A binder at this site had to cover exposed hydrophobic side chains while also accommodating the charged residues and loop backbone around them. The surface belonged to a general stress protein with an FMN-binding split barrel domain, from Phenylobacterium sp., and the starting design was a helical minibinder of 84 residues. All structures and binding effects described here were computed, not measured, and may be mistaken.

Target sequence: MTKASNNGEAVQKLLWGAIAERGAGMLSLTKSGLHAQPMLAIAERRCNRLWFVARRDSELAREIGDGGCCAFVYQDGDLMASISGALHLAEDRHRLARYWSAKVAAWAPEGPKDPRLTLLRMDCVDAEVWLAGFGLSKFVWEIAGPGGRPQPLLDLADRAHATLH

Starting binder sequence: SEEESREFRQLAAVAIVEFRRILRRGGFGLNPEVLEEIRELLREFRELFGDEFERFLDVLEEFIRENMSEDQTEILLEVIEEFR

Computed backbone of the complex, before any changes:
């Protein structure tokens, strides 16, 4: 295993772990005039997915349409990331109940059984990650193949690229 | 080499960000749970750094001296010494 492969895996573990611990960020649709929206991300690392609880009558949910290119912008101290992917409405009451937590409740006071709530699924495609804690380092990698389809994590790690300042 | 130096700095940056996250979870106090999380971090990065781990410990020690109180520095350097 090369050092570049080790670094890519370490960055992925850091990013997914950070989001799982503190998932707040800004979510936008790439071809929409809607400003990015504050959202709490729920990480599903095994499938390279982020999930969001949202109201189905929100402007964001209505603008998703047939699915849409999106970005999730994330910052946690010295860790900054822009994750690109595809965003979909996902009507899944079992998953919404399974994902419900005190953190989610703070962002969705309606409660887990309110029919106005739905899940949004982001299938992550690629990311740029910046680390500022020891100089400034930048990492770039492909998370999934073309079209935003999920791929095994090992395949994504093999494609990691690093650029720095 | 430049490539090796860049790769070292990148991995060190990851480790330092993880180190800061551990401190934040502990409210920037050094209770036994925080110290054990730091030991777990050091065990993980010992494997990742391989032959470069001693160099990383020097970097981490410098970071600690620049960013922590004198009392906290003493405690953390004792933990680092466990790994030298």
């Amino acid at each position: 295993m090369t050092k570049a492969s080790n670094n890519g895996e370490a960055v992925q573990k850091l990013l997914w772990g950070a989001i799982a611990e503190r998932g707040a960020g800004m979510l936008s649709l790439t071809k929409s005039g809607l400003h990015a929206q504050p959202m709490l991300a729920i990480a599903e690392r095994r499938c390279n997915r982020l999930w969001f609880v949202a109201r189905r009558d929100s402007e964001l949910a209505r603008e998703i349409g047939d699915g849409g290119c999106c970005a999730f912008v994330y910052q946690d101290g010295d860790l900054m990331a822009s994750i690109s992917g595809a965003l979909h409405l996902a009507e899944d009451r079992h998953r919404l109940a399974r994902y419900w937590s005190a953190k989610v409740a703070a962002w969705a006071p309606e409660g887990p059984k309110d029919p106005r709530l739905t899940l949004l699924r982001m299938d992550c495609v690629d990311a740029e990650v910046w680390l500022a804690g020891f100089g400034l380092s930048k990492f770039v990698w492909e998370i999934a193949g073309p079209g935003g389809r999920p791929q095994p994590l090992l395949d994504l790690a093999d494609r990691a690229h690093a650029t720095l300042h | 080499s430049e490539e090796e130096s860049r790769e070292f700095r990148q991995l060190a940056a990851v480790a330092i960000v993880e180190f800061r996250r551990i401190l934040r979870r502990g409210g920037f106090g050094l209770n036994p749970e925080v110290l054990e999380e730091i030991r777990e971090l050091l065990r993980e990065f010992r494997e990742l750094f391989g032959d470069e781990f001693e160099r990383f410990l020097d970097v981490l020690e410098e970071f600690i001296r620049e960013n922590m109180s004198e009392d906290q520095t003493e405690i953390l350097l004792e933990v680092i010494e466990e790994f030298r």

The binder's first helix supplied most of the interface, running from target Lys3 and Asn7, past Leu14, Leu131 and Phe134, to the target's acidic Glu21, Asp76 and Asp78. Each round made substitutions in the running best, initially the starting design, and was judged against it.

Round 1 introduced V14Y/R20N. Binder Val14 had nestled among target Ala10, Val11, Leu14 and Leu131, while binder Arg20 formed a salt bridge with target Asp78. Computed binding went down sharply, and the variant could not be placed reliably on the target. Crowding by the aromatic ring and loss of the charge pair were both plausible causes.

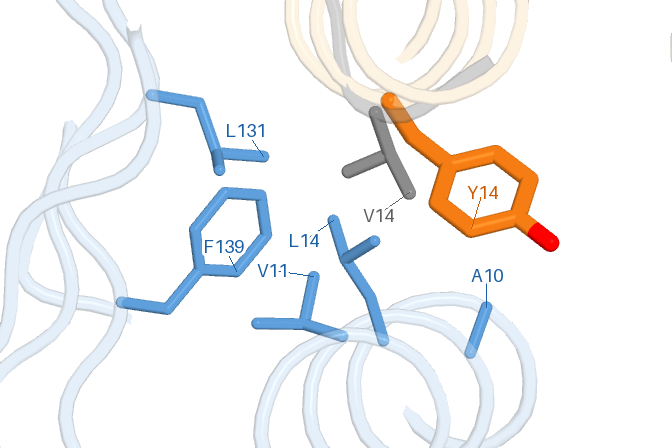
V14Y, with the old side chain in gray, the new one in orange, and target Ala10, Val11, Leu14, Leu131 and Phe139 in blue. Dashes in these pictures mark polar contacts in a single prediction; the discussion ignores those that don't recur across predictions.

Round 2 tried L11W/V17L. Binder Leu11 had rested against target Asn7, and binder Val17 against target Leu14 and Leu131. The result was a large predicted loss, with no dependable model of the complex. Both positions stayed hydrophobic but grew, suggesting a problem of size or shape at one or both.

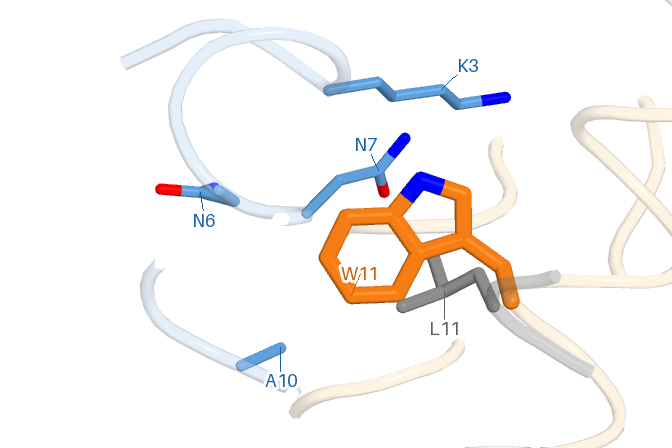
L11W beside target Lys3, Asn6, Asn7 and Ala10.

In round 3, V14L/R24Y changed the binder's Val14, in its nonpolar patch, and Arg24, which paired with target Glu21 and Asp76 while lying against the like-charged target Arg22. The variant badly underperformed in silico. Its binding geometry was uncertain, but leucine branches farther from the backbone than valine and may have fitted poorly, and tyrosine could not replace the positive charge.

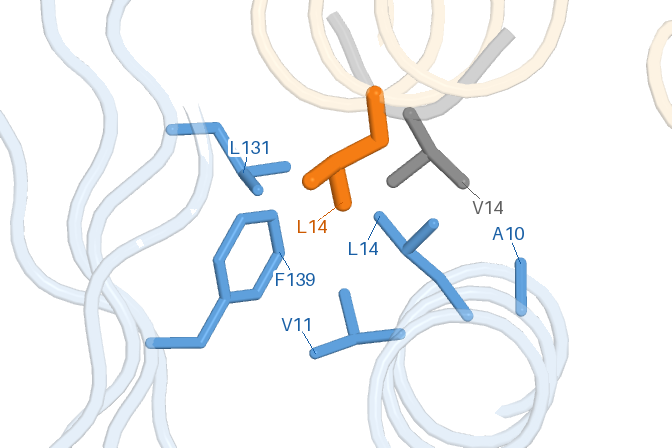
V14L, laid onto the earlier design's pose, among target Ala10, Val11, Leu14 and Leu131.

Round 4 combined V14Q/E52L, altering the same valine and a binder loop glutamate that only grazed target Lys3. The pair was computed to be strongly unfavorable, and the starting design remained the running best. No trustworthy complex emerged; burying a polar amide among nonpolar side chains was one likely cost.

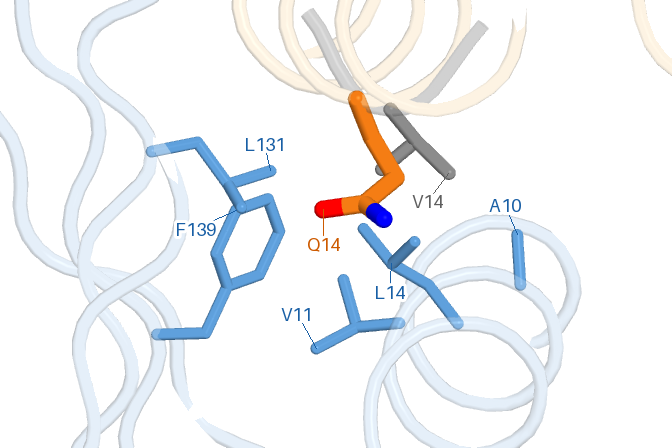
V14Q, superimposed on the earlier design's pose, with target Ala10, Val11, Leu14 and Leu131.

Round 5 made A13N/L48Y. Binder Ala13 had touched target Leu131, and Leu48, on the binder's second helix, had touched target Asn6. A large predicted gain made this variant the running best.

Binder Asn13 now hydrogen-bonded to the backbone of target Leu131, Gly133, Phe134 and Gly135, and also to target Ser137. An amide both donates and accepts hydrogen bonds, which suits a loop with exposed peptide groups. Binder Tyr48 lay against target Asn6 and Ala10 and made a backbone hydrogen bond with the former. Binder Ile16, Arg21 and Phe45 also gained contacts with target Gly133, Leu14 and Ala10, respectively. The loop network offered an attractive explanation, although the two substitutions were not tested separately.

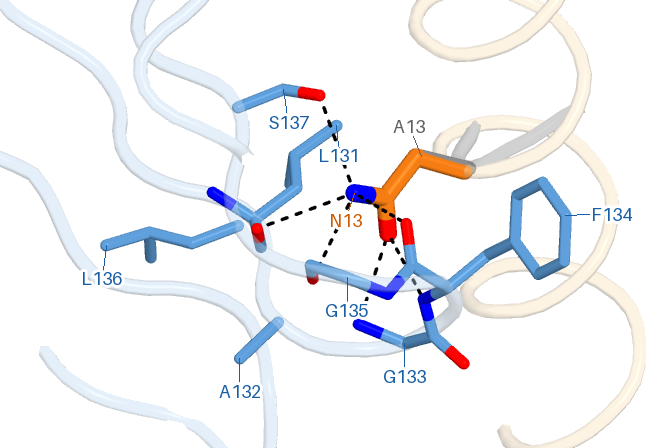
A13N beside the target segment from Leu131 to Ser137.

Round 6 tested F8V/Y48E. Binder Phe8 had no persistent partner on the target, whereas Tyr48 lay over target Asn6 and Ala10. The variant was far inferior by the score. Both new side chains only skimmed the target, and binder Glu44 and Phe45 lost their packing against target Lys13 and Ala10. Removing the tyrosine ring may have loosened the second helix's hold, though Phe8 could also have supported the binder's own fold.

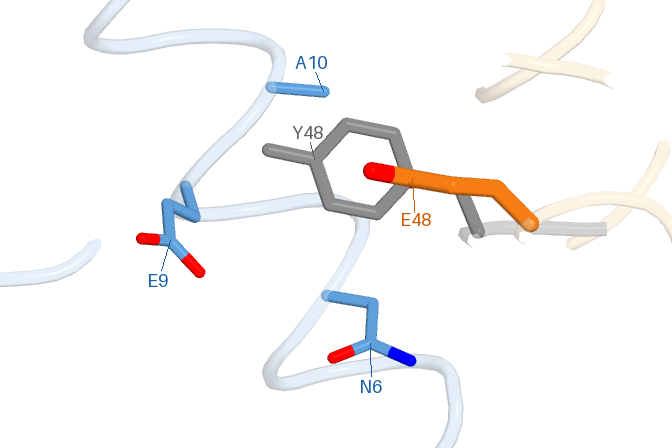
Y48E with target Asn6, Glu9 and Ala10.

Round 7 brought E7V/R21Q. Binder Glu7 had contacted target Lys3 and made a backbone hydrogen bond with target Asn7. Binder Arg21 had stretched across target Leu14 and Ala18, bonding to the target's Gly17 backbone and pairing with its Glu21. Computed binding went down. Binder Val7 preserved the glutamate's contacts, but Gln21 scarcely reached the target, pointing to the shorter, neutral replacement for arginine as the likelier cause.

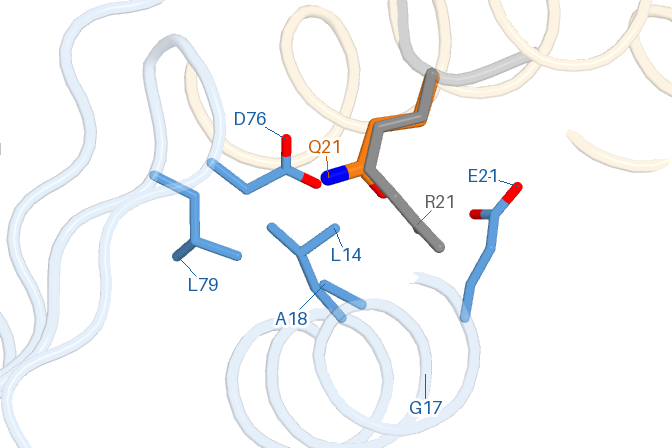
R21Q near target Leu14, Gly17, Ala18 and Glu21.

In round 8, E7Q/E18I replaced binder Glu7, next to target Lys3 and Asn7, and binder Glu18, which leaned on target Leu14. This design underperformed in silico. Binder Gln7 kept the earlier contacts and added target Ala4, while Ile18 largely withdrew from target Leu14. Binder Arg21 exchanged its contacts with target Leu14 and Gly17 for a salt bridge to Asp76, and binder Arg24 lost its bridge to target Glu21. Glu18 may therefore have helped orient the binder's nearby arginines.

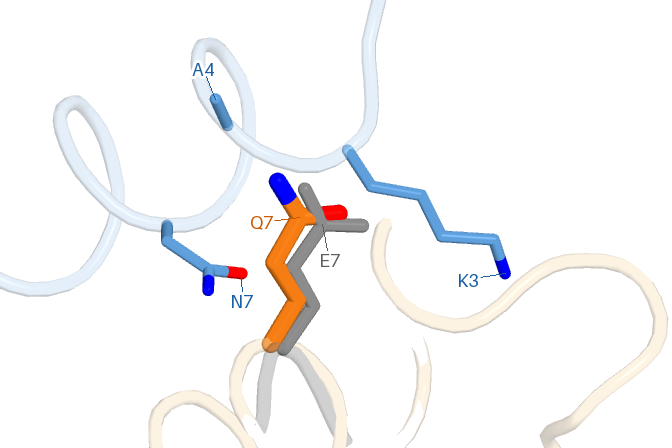
E7Q alongside target Lys3, Ala4 and Asn7.

Round 9 examined N13S/E44S. Binder Asn13 had held the hydrogen-bond network with the target loop, and binder Glu44 had paired with target Lys13. The predicted loss was large. Binder Ser13 retained only packing against target Leu131 and a bond to the Phe134 backbone, and binder Ser44 made no lasting contact. Serine was apparently too short for either role, although the share of each in the loss was unknown.

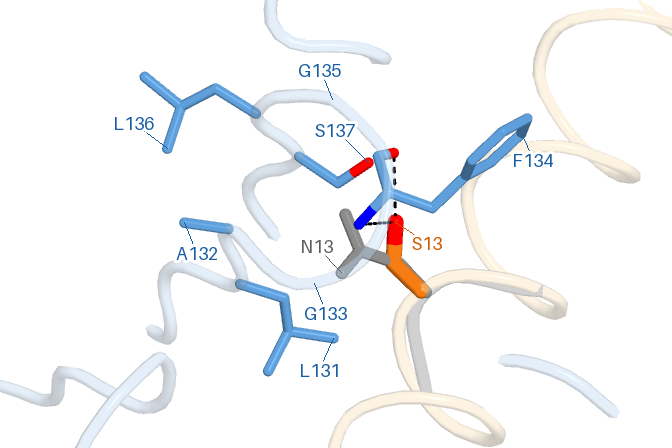
N13S with target residues Leu131 through Ser137.

Round 10 applied V14Y/Y48I. In the running best, Val14 touched target Ala10, Leu14 and Leu131, and Tyr48 touched target Asn6 and Ala10. The combination was computed to be highly unfavorable, and no convincing bound arrangement was found. As in round 1, tyrosine may have been too bulky for binder position 14, with the removal of the binder's Tyr48 a possible further cost.

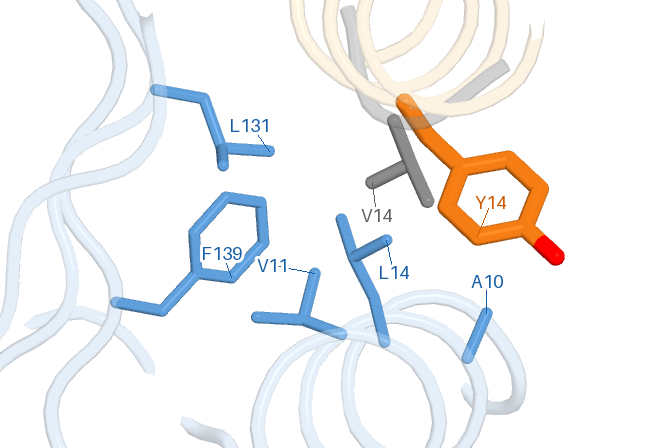
V14Y amid target Ala10, Val11, Leu14, Leu131 and Phe139.

Round 11 turned to E18V/R21I. Both original binder residues had contacted target Leu14, and the arginine also engaged target Gly17, Ala18 and Glu21. Computed binding fell steeply. The binder's placement was too uncertain to interpret, but removing these charges and adding two β-branched residues, which are less suited to a helix, could each have contributed.

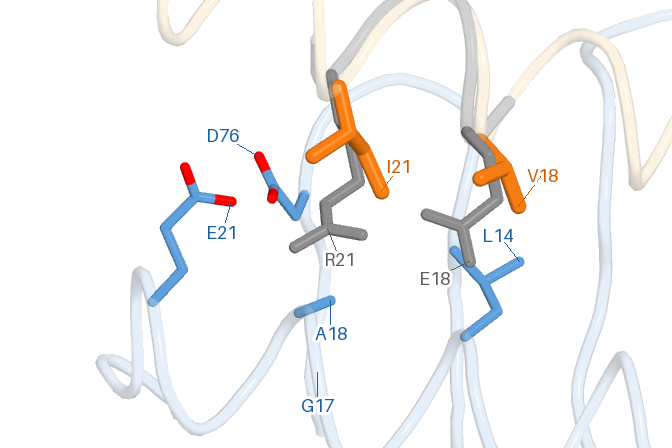
E18V/R21I, laid onto the earlier design's pose, near target Leu14, Gly17, Ala18, Glu21 and Asp76.

Round 12 introduced E7L/R20K. Binder Glu7 had adjoined target Lys3 and Asn7, and binder Arg20 had paired with target Asp78. The variant outperformed the running best in silico and replaced it. Binder Leu7 packed against target Ala4 instead of Lys3 and kept the backbone hydrogen bond, while binder Lys20 preserved the salt bridge. A better nonpolar match with the alanine may have helped, but the lysine's contribution could not be separated.

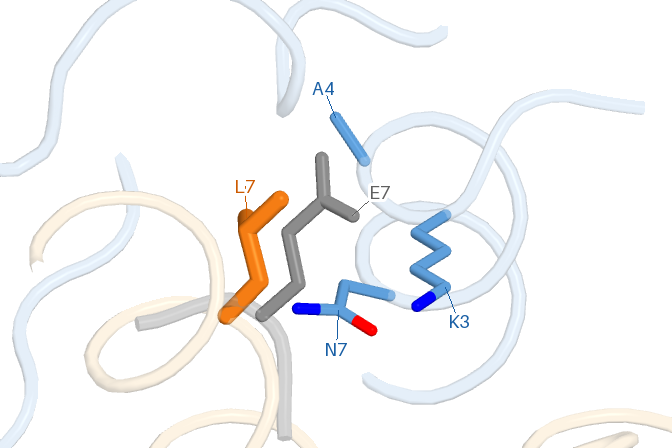
E7L next to target Lys3, Ala4 and Asn7.

In round 13, R21M/V59D changed the binder arginine that paired with target Glu21 and a valine on the binder's third helix that touched target Phe134. The design was inferior by the score. Binder Met21 contacted target Leu14, Asp76 and Leu79 but lacked arginine's polar bonds. Binder Asp59 stayed against target Phe134, while binder Arg9 lost that ring and Asn13 lost its bonds to target Leu131 and Gly133. A carboxylate beside the aromatic ring may have disturbed the fit around the loop.

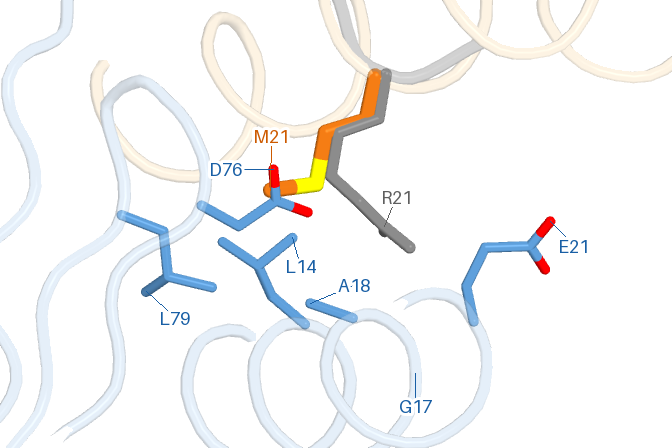
R21M among target Leu14, Glu21, Asp76 and Leu79.

Round 14 tried R9V/E44K. Binder Arg9 had lain against target Phe134, and binder Glu44 had formed the salt bridge with target Lys13. A large predicted loss followed. Binder Val9 only brushed the target, Lys44 found no stable partner, and Asn13 lost part of its hold on the target loop. Valine probably lacked the reach to cover the ring, and the charge reversal likely replaced attraction with repulsion.

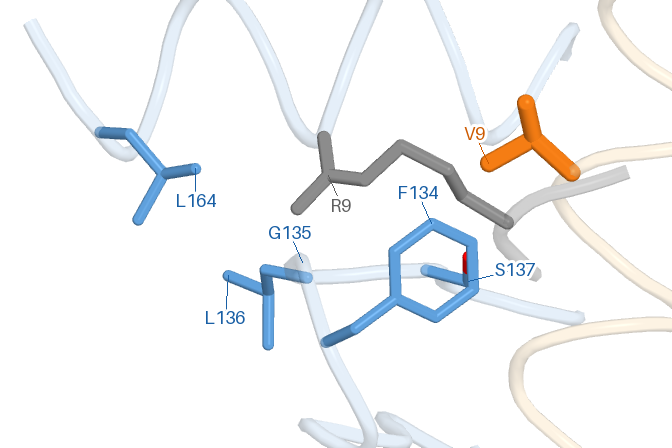
R9V with target Phe134, Gly135, Leu136, Ser137 and Leu164.

Round 15 tested Q10N/V14I. Binder Gln10 had hydrogen-bonded to target Asn7, and binder Val14 sat among target Ala10, Val11, Leu14 and Leu131. Computed binding was essentially unchanged, so the running best was retained. Binder Asn10 bonded instead to target Ser137 and Asp155, binder Ile14 added target Asn7 and Phe139 to valine's contacts, and binder Arg6 paired with target Asp155. The contacts did not explain why this richer interface brought no gain.

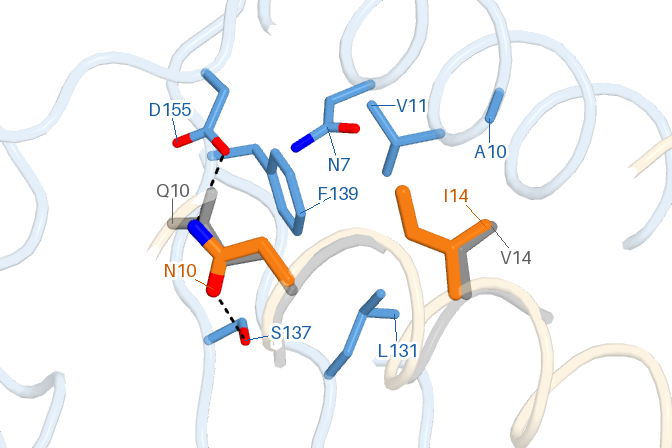
Q10N/V14I with target Asn7, Ala10, Val11, Leu131, Ser137, Phe139 and Asp155.

Round 16 made V17A/R21H. Binder Val17 had covered target Leu14 and Leu131, and binder Arg21 had spanned the target helix from Leu14 to Glu21. The variant greatly underperformed in silico and had no well-defined position on the target. Alanine may have left a hydrophobic gap, while histidine is shorter than arginine and usually neutral.

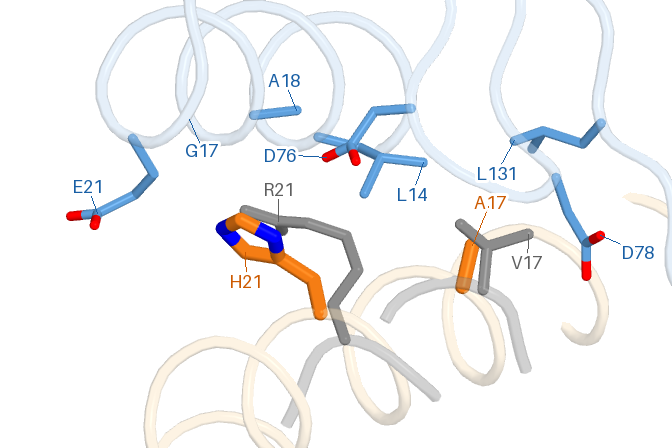
V17A/R21H near target Leu14, Gly17, Ala18, Glu21 and Leu131.

The best design overall came from round 12 and carried E7L/A13N/R20K/L48Y. It was far superior to the starting design by the score, and its interface was predicted with confidence.

Final binder sequence: SEEESRLFRQLANVAIVEFKRILRRGGFGLNPEVLEEIRELLREFREYFGDEFERFLDVLEEFIRENMSEDQTEILLEVIEEFR

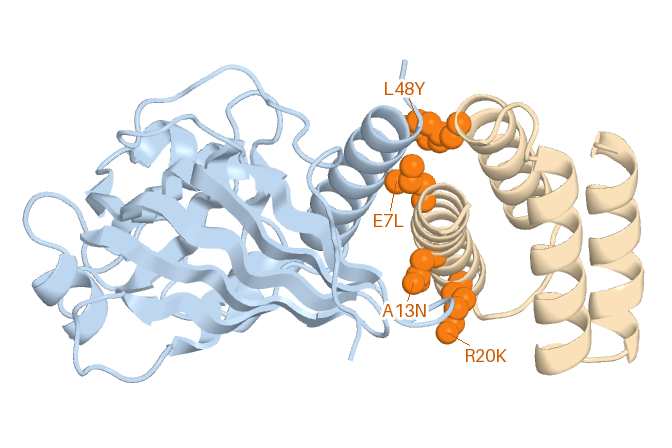
The final complex, with the target in pale blue, the binder in pale orange, and side chains that differ from the start as orange spheres.

The predictions favored a binder helix with a compact nonpolar center and well-placed polar groups around it. Binder Val14 and Val17 covered target Leu14 and Leu131. Position 14 appeared to prefer a β-branched aliphatic residue, since only the isoleucine variant held level, and variants with a larger or smaller residue at 17 both lost. Binder Asn13 offered an amide to the target loop, while binder Arg9, Ala12, Ile16 and Val59 surrounded target Phe134.

At the edges, the predictions favored binder Arg21 for its combination of packing, backbone bonding and charge, with binder Lys20, Arg24 and Arg25 also facing the target's acids. They likewise favored designs with Glu44 opposite target Lys13, Tyr48 over target Asn6, Glu9 and Ala10, and Leu7 against target Ala4. They disfavored designs that put bulky aromatic or polar residues at binder position 14, shortened residue 9 or 13, replaced Glu18, Arg21 or Glu44, or placed an acid at 48 or 59. Because every round changed two residues, each of these preferences remained an inference from paired substitutions.